Mutating a minibinder against a Rhabditina fatty-acid binding protein

The chemical problem at this site was to cover exposed nonpolar side chains while accommodating the charged and polar groups among them. The target, a protein from Rhabditina nematodes containing a cytosolic fatty-acid binding domain, presented tryptophan, phenylalanine and aliphatic residues alongside threonines and lysines. All structures and effects described here came from a structure prediction model, and real binding may differ.

Target sequence: MFYCLLRFAHCSLQKKMPIANDIVGKWNFVSSENFDEYLKAVGVGWAVRTIATKTKPTLDFVIEGDEWRMTSTSTFKTFTLKFKLGVPFDDKTADGRDTGNVVTVENDRLIHVETGKNGGADSRIERYIENGKLIIVCSSGSAKSTRVYEKAA

Starting binder sequence: EEEEDEEFEEIVELLLEGLENNPEEVDPEDLKEAQDVIAAMIKYLGKGKDDRSSKLLEAFAKFQDSTDEDSYEGLRAILSAIRQFLKKRRKKQ

Co-folded model of the target and the binder:
């Protein structure tokens, strides 16, 4: 009885939000464009920017019920973001900024809005699947970075 | 392991280049961030079976205890020690 309900819930999620099915799993870093400019726009210092622009993290997305988790793993840092769609939350970014956050799905894209606290910069992160790649677009003000991942085996 | 070492060498070279070319961009918050980065590098490098890691740990301890106004010199010194350690490790492979 329980397993039938779980299978029904999973099928409904796939039909309503294809990205929920497509994004789950592990992703290996492929490329980055303009990440230093984005990090500078959100106020990240040169030491962290230098590391971040040369770091090739892996991502792991897990969805359990209505809770989404993204784990980013690199040589220097592992961090996990946990959220429920449409539910505001406070967090500290991987680079140490305090933010208010909300994540939604719009047009099959995972939209993460970060509102900087204490005068910090706002940021928008869009995640979507295109041609089997995970595309992540980070923007703040006029700065825009595009990062690309590919599915791990 | 060779890929992480290459990543570390590139990062260390860029940090050293940044210190030499733009010393005014290093403020107290950058120093704190750099200390965390260096600690992570040293922790990773200390996982190896290389007996030279003790010299790197000694250099890091001296960097952490630095309170002089020339924080650049301490940071440059530890980054140079990491660079030298990685070069020697690559030669022994």
């Amino acid at each position: 009885m329980f397993y039938c309900l779980l299978r029904f819930a999973h099928c409904s999620l796939q039909k309503k939000m294809p990205i929920a099915n497509d994004i789950v799993g592990k992703w290996n870093f492929v490329s980055s464009e303009n990440f230093d400019e984005y990090l500078k726009a959100v106020g990240v210092g040169w030491a962290v920017r230098t590391i971040a622009t040369k770091t090739k993290p892996t991502l792991d997305f897990v969805i359990e019920g209505d809770e989404w988790r993204m784990t980013s793993t690199s040589t220097f840092k592992t961090f996990t973001l946990k959220f429920k769609l449409g539910v505001p939350f406070d967090d500290k970014t991987a680079d140490g900024r305090d933010t208010g956050n909300v994540v939604t799905v719009e047009n099959d894209r995972l939209i993460h809005v970060e509102t900087g606290k204490n005068g910090g910069a706002d940021s928008r992160i869009e995640r979507y699947i295109e041609n089997g790649k995970l595309i992540i677009v980070c923007s703040s003000g006029s700065a825009k970075s595009t990062r690309v991942y590919e599915k791990a085996a | 392991e060779e890929e992480e070492d290459e990543e570390f060498e590139e990062i260390v070279e860029l940090l050293l280049e940044g210190l030499e070319n733009n010393p005014e961009e290093v403020d107290p918050e950058d120093l704190k961030e750099a200390q965390d980065v260096i600690a992570a590098m040293i922790k990773y490098l200390g996982k190896g079976k290389d007996d030279r890691s003790s010299k790197l740990l000694e250099a890091f301890a001296k960097f952490q205890d630095s309170t002089d106004e020339d924080s650049y010199e301490g940071l440059r010194a530890i980054l140079s020690a990491i660079r030298q350690f990685l070069k020697k490790r690559r030669k022994k492979q």

The site comprised a helical stretch of the target (Trp46, Ala47, Val48, Thr50, Ile51 and Lys54), the loop residues Gly45, Thr55, Lys56, Thr75 and Phe76, and Lys77 on a strand. The 93-residue binder faced it with helices 1 and 2 and the loop between them. Each candidate was made from the working design, the best one up to that point, and compared with it. All mutations were in the binder.

Candidate 1. With L15G + D30N, the modelled interface deteriorated sharply. Leu15 in helix 1 had rested against the target's Trp46, Ala47 and Thr50, while Asp30 in helix 2 had touched Gly45 and hydrogen-bonded to the Trp46 backbone. The candidate could not be placed reliably. Glycine removes a nonpolar side chain and destabilizes helices, and asparagine removes a charge, so either could have been responsible. Neither was kept.

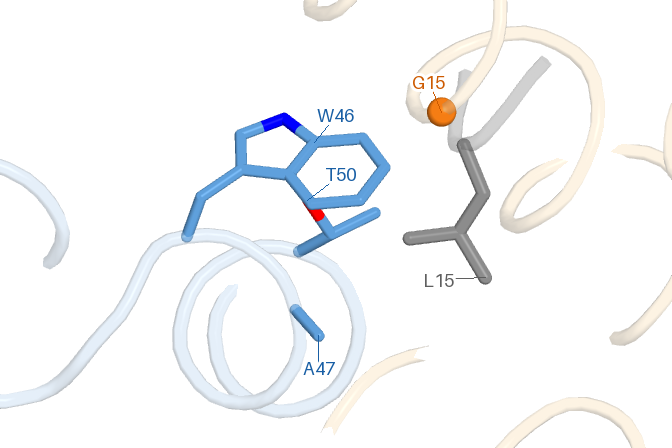
L15G near Trp46, Ala47 and Thr50, with the old side chain gray, the new one orange and target residues blue. These views use one predicted model apiece and draw its polar contacts as dashes; the description keeps to bonds found in a majority of the models.

Candidate 2. D30F was predicted to diminish binding, and the model again found no dependable pose. A phenyl ring cannot take over the hydrogen bond from the binder's Asp30 to the backbone of the target's Trp46. This suggested that the position called for a small polar group, despite the nonpolar residues nearby. Asp30 stayed.

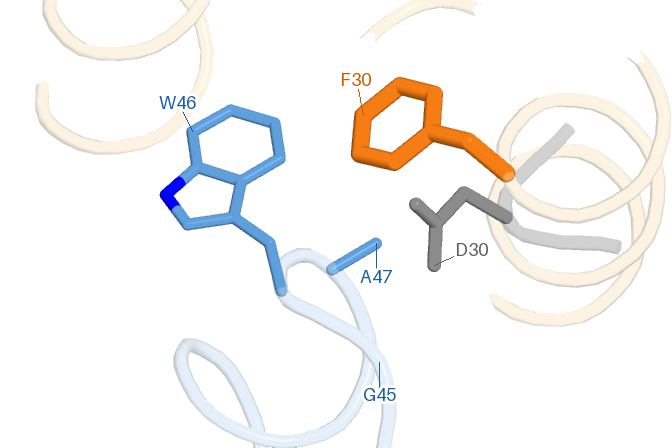
D30F beside the target's Gly45, Trp46 and Ala47.

Candidate 3. E7L + A34I increased predicted affinity substantially. In helix 1, Glu7 had only skimmed the target's Lys54, Thr55, Lys56, Thr75 and Phe76, whereas Leu7 settled against Lys54. In helix 2, Ala34 had hardly reached the target's Ala47, whereas Ile34 met both Trp46 and Ala47. The binder's Asp30 also gained contact with Ala47 and a hydrogen bond to its backbone, and Glu33 reached Ile51. Better nonpolar filling was a plausible cause, although the two effects could not be separated. Both mutations entered the working design.

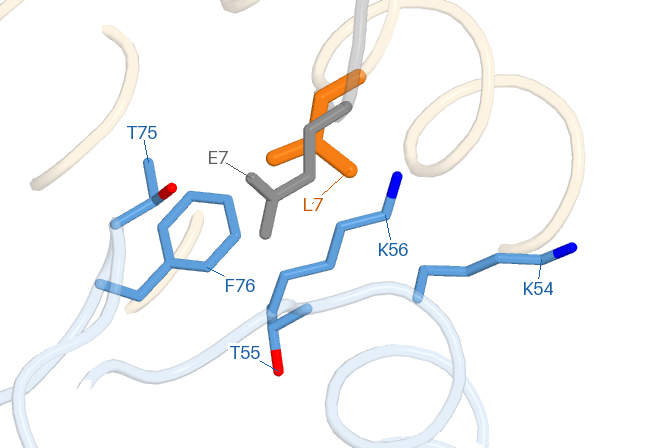
E7L with the target's Lys54, Thr55, Lys56, Thr75 and Phe76.

Candidate 4. Predicted affinity fell steeply with E10T + G18Y, both in helix 1. Glu10 had lain against the target's Lys54 and formed a salt bridge with it, while Gly18 had just brushed Trp46. No trustworthy pose remained. Threonine cannot supply the charge pair, and tyrosine may have crowded the tryptophan, but neither mutation was tested alone. The pair was dropped.

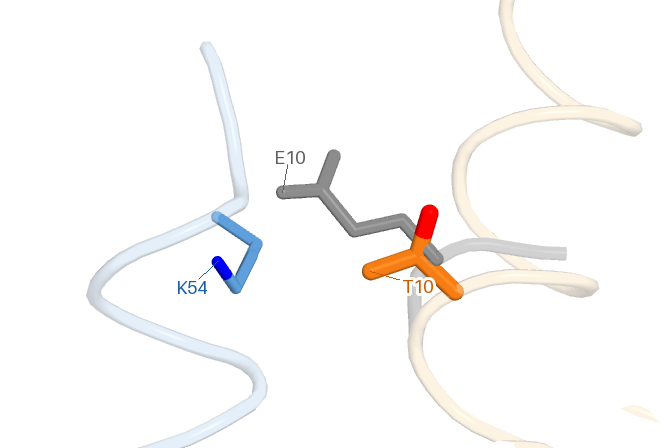
E10T next to the target's Lys54.

Candidate 5. E33L made the modelled interface deteriorate markedly. Glu33 in helix 2 had contacted the target's Val48 and Ile51, and leucine kept these and added Ala47. However, the binder's Asp30 lost its hydrogen bond to the Trp46 backbone. The extra nonpolar contact may have come at the expense of that neighbouring interaction, or of a negative charge near the target's Lys77. Glu33 was retained.

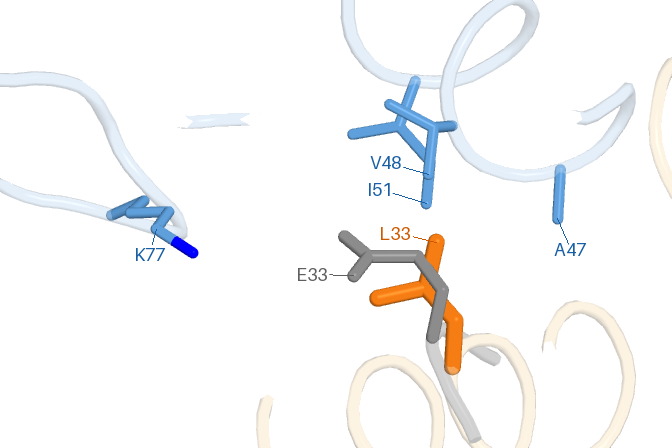
E33L among the target's Ala47, Val48, Ile51 and Lys77.

Candidate 6. I11A was predicted to diminish binding greatly. Ile11 in helix 1 had spanned the target's Lys54 and Phe76, linking the helical part of the site to the loop. With alanine, the model could not settle on a pose. A methyl group was probably too small to fill that space, and the mutation was discarded.

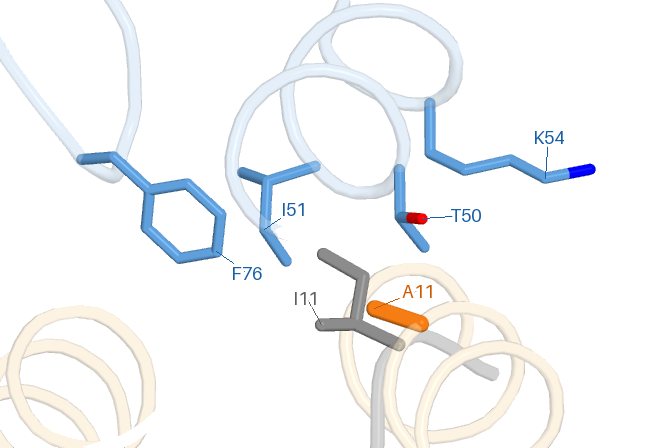
I11A with the target's Thr50, Ile51, Lys54 and Phe76.

Candidate 7. E4Q left predicted affinity essentially unchanged. Glutamate and glutamine alike only grazed the target's Thr75 from this position early in helix 1. The charge apparently mattered little at the edge of the interface, and the working design kept Glu4.

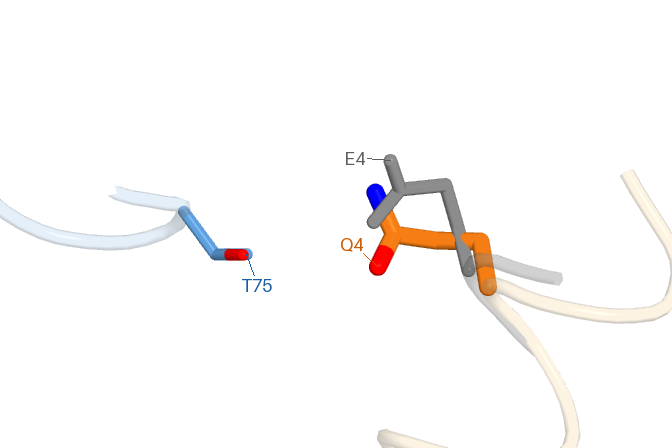
E4Q near the target's Thr75.

Candidate 8. The modelled interface improved with A40T. Alanine and threonine both touched the target's Phe76 from helix 2. Elsewhere, the binder's Ile11 gained contact with Ile51, while Glu33 lost it. The larger, branched threonine may have fitted the ring more closely, though the contacts did not clearly explain the gain. A40T was carried forward.

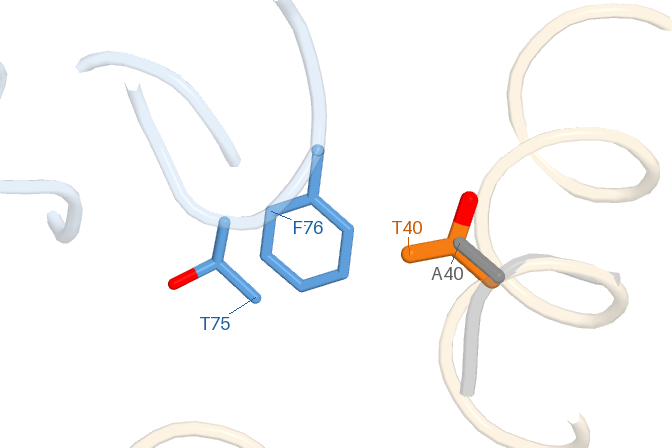
A40T beside the target's Thr75 and Phe76.

Candidate 9. L14Y decreased predicted affinity. Tyrosine met the same target residues from helix 1 as leucine had, Thr50 and Lys54, so the contacts gave no clear reason. A rigid ring with a polar tip may have suited this surface less well than a compact aliphatic group. Leu14 remained.

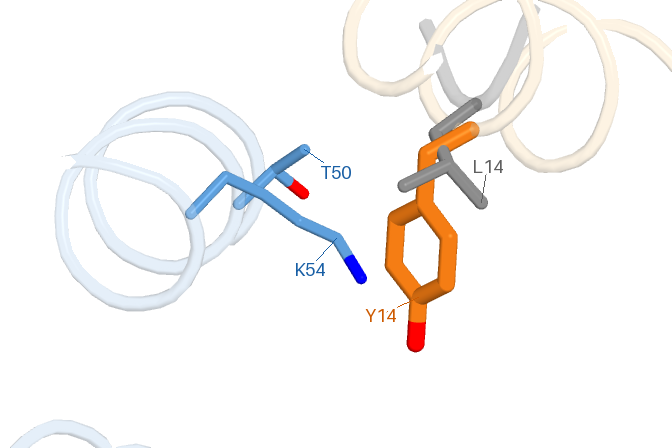
L14Y against the target's Thr50 and Lys54.

Candidate 10. After E33D, the modelled interface was about as good as before. In the working design, Glu33 by then touched the target's Ala47 and Val48 and formed a salt bridge with Lys77. The shorter aspartate retained only Val48, so the bridge appeared dispensable. Set beside E33L, this suggested that an acidic or polar side chain mattered more than any particular contact. The mutation was not adopted.

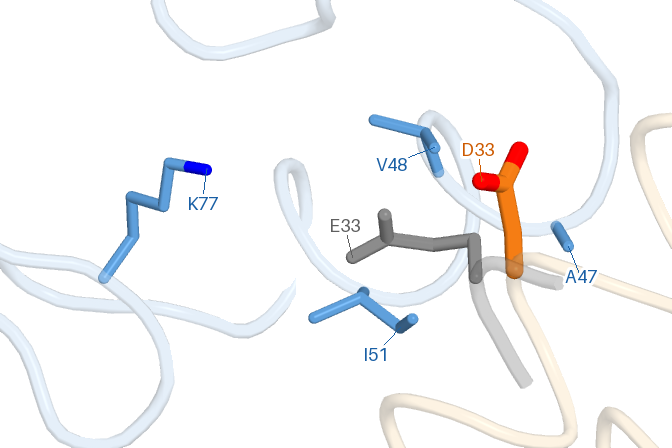
E33D with the target's Ala47, Val48, Ile51 and Lys77.

Candidate 11. Y44S had no appreciable effect on predicted binding. Tyr44 in helix 2 had leaned on the target's Thr75, whereas serine made no consistent contact with the target. The binder's Leu7 reached Thr75 instead, which may have compensated, or the tyrosine may simply have contributed little. The working design was unchanged.

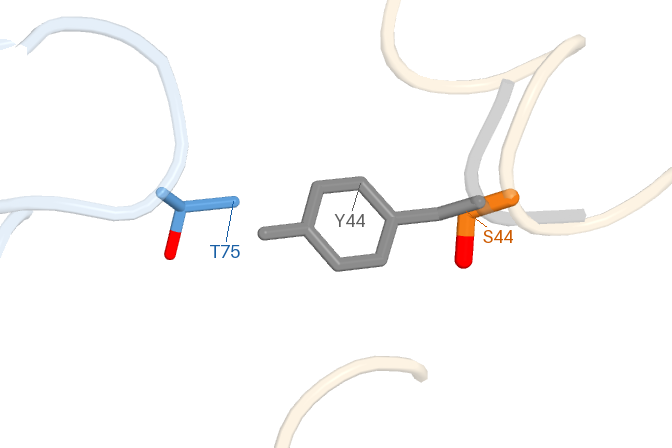
Y44S near the target's Thr75.

Candidate 12. A large decrease in predicted affinity followed F8I. Phe8 in helix 1 had covered the target's Thr75 and Phe76, but isoleucine reached only Phe76. At the other end of the site, the binder's Asp30 lost its hydrogen bond to the Ala47 backbone, and Glu33 lost contact with that residue. New contacts from binder Leu15 to target Ala47 and from Leu19 to Trp46 did not compensate. The broad aromatic ring probably helped seat the binder against the loop, and Phe8 was kept.

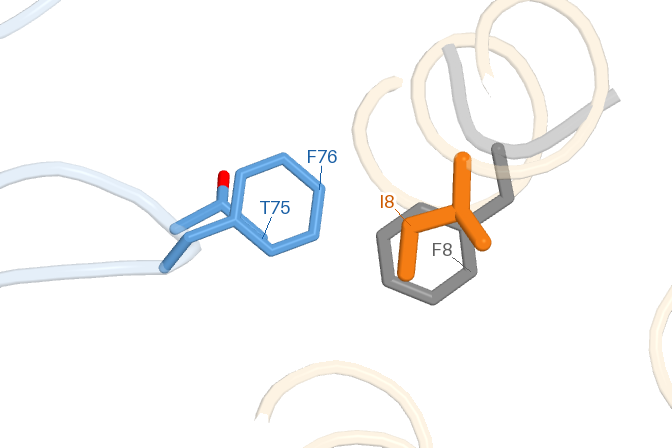
F8I beside the target's Thr75 and Phe76.

Candidate 13. I11K was predicted to diminish binding severely. Ile11 had sat among the target's Ile51, Lys54 and Phe76. Lysine instead met Ile51, Thr75 and Phe76 and hydrogen-bonded to the Phe76 backbone, and the binder shifted. Its Glu10 now touched and hydrogen-bonded to Thr75, and Leu14 reached Ile51, but Leu7 left Lys54 and Phe8 left both Thr75 and Phe76. Accommodating a charge in a largely nonpolar space seemed to cost more than the new hydrogen bonds returned. The candidate was set aside.

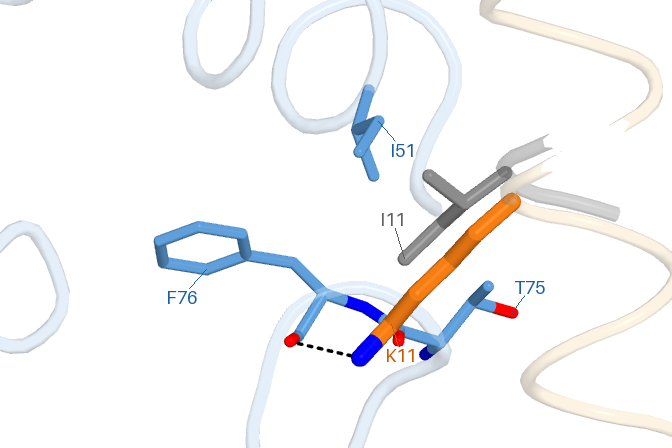
I11K with the target's Ile51, Thr75 and Phe76, the old binder laid onto the new pose.

Candidate 14. L15F was predicted to boost binding. In the working design, Leu15 touched the target's Trp46 and Thr50, and phenylalanine extended this to Ala47. The binder's Leu7 also gained Thr75, while Ile34 lost Ala47. The larger ring probably covered the nonpolar patch beside the tryptophan more fully. L15F joined the working design.

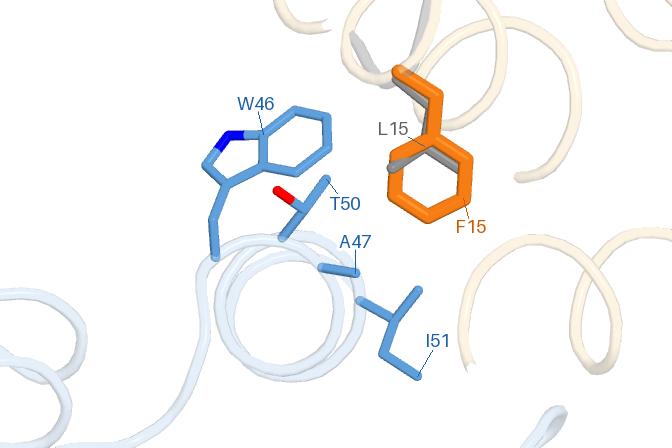
L15F against the target's Trp46, Ala47, Thr50 and Ile51.

Candidate 15. Under I11E, the modelled interface deteriorated drastically. Isoleucine had contacted the target's Ile51, Lys54 and Phe76, and glutamate yielded no reliable pose, despite the nearby positive charge of Lys54. Taken with alanine and lysine, this suggested that position 11 needed both bulk and nonpolar character. Ile11 stayed.

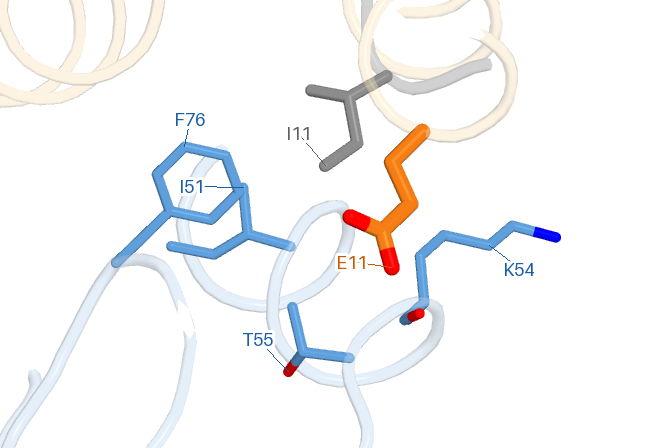
I11E with the target's Ile51, Lys54, Thr55 and Phe76, the variant laid onto the earlier design's pose.

Candidate 16. Predicted affinity held roughly steady with V26I + Y72L. In the binder's connecting loop, isoleucine touched the target's Trp46 just as valine had. Position 72 in helix 4 had no persistent target contact with either side chain, and the binder's Ile11 lost its contact with Lys54. A conservative swap paired with one outside the interface appeared to be tolerated, but neither was carried forward.

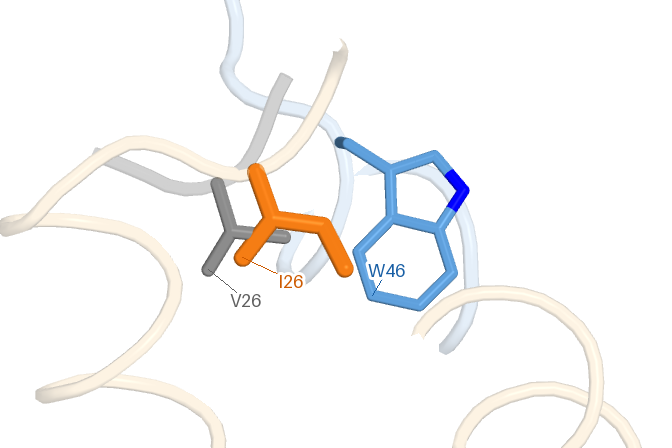
V26I next to the target's Trp46.

The best design overall was candidate 14, which carried E7L + L15F + A34I + A40T. Its predicted affinity was far above that of the starting binder, and its interface was modelled with confidence. Ile34 was no longer among its steady target contacts, leaving that residue's contribution uncertain.

Final binder sequence: EEEEDELFEEIVELFLEGLENNPEEVDPEDLKEIQDVIATMIKYLGKGKDDRSSKLLEAFAKFQDSTDEDSYEGLRAILSAIRQFLKKRRKKQ

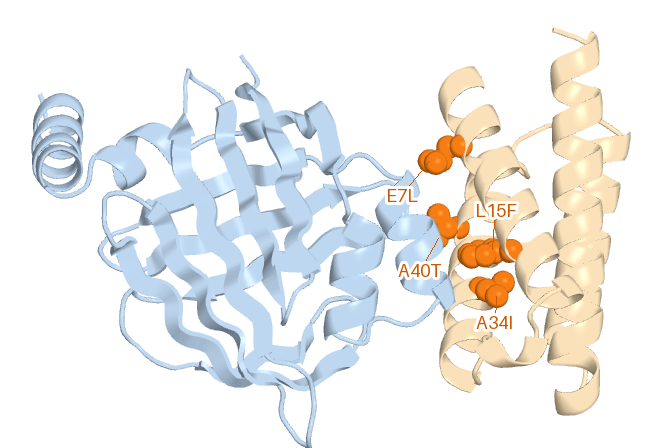
The whole final complex, with the target pale blue, the binder pale orange and side chains that differ from the start as orange spheres.

For this target, the predictions favored a nonpolar face on binder helix 1: phenylalanine at position 8 over the target's Thr75 and Phe76, isoleucine at 11 among Ile51, Lys54 and Phe76, leucine at 14 against Thr50 and Lys54, and phenylalanine at 15 over Trp46, Ala47 and Thr50. On helix 2, they favored threonine over alanine at 40, beside the target's Phe76. Leucine at 7 and isoleucine at 34 were supported only as a pair. Val37 and Met41 of the binder also lined Phe76 but were never varied.

Around this face, the predictions favored acidic binder residues: aspartate at 30 for hydrogen bonds to the target's Trp46 and Ala47 backbone, glutamate or aspartate at 33, and, less certainly, glutamate at 10 opposite Lys54. Positions 4, 26, 44 and 72 tolerated the substitutions tried. The changes to avoid, by these predictions, were a small or charged side chain at 11, isoleucine in place of the ring at 8, tyrosine at 14, and a bulky nonpolar group replacing the acid at 30 or 33.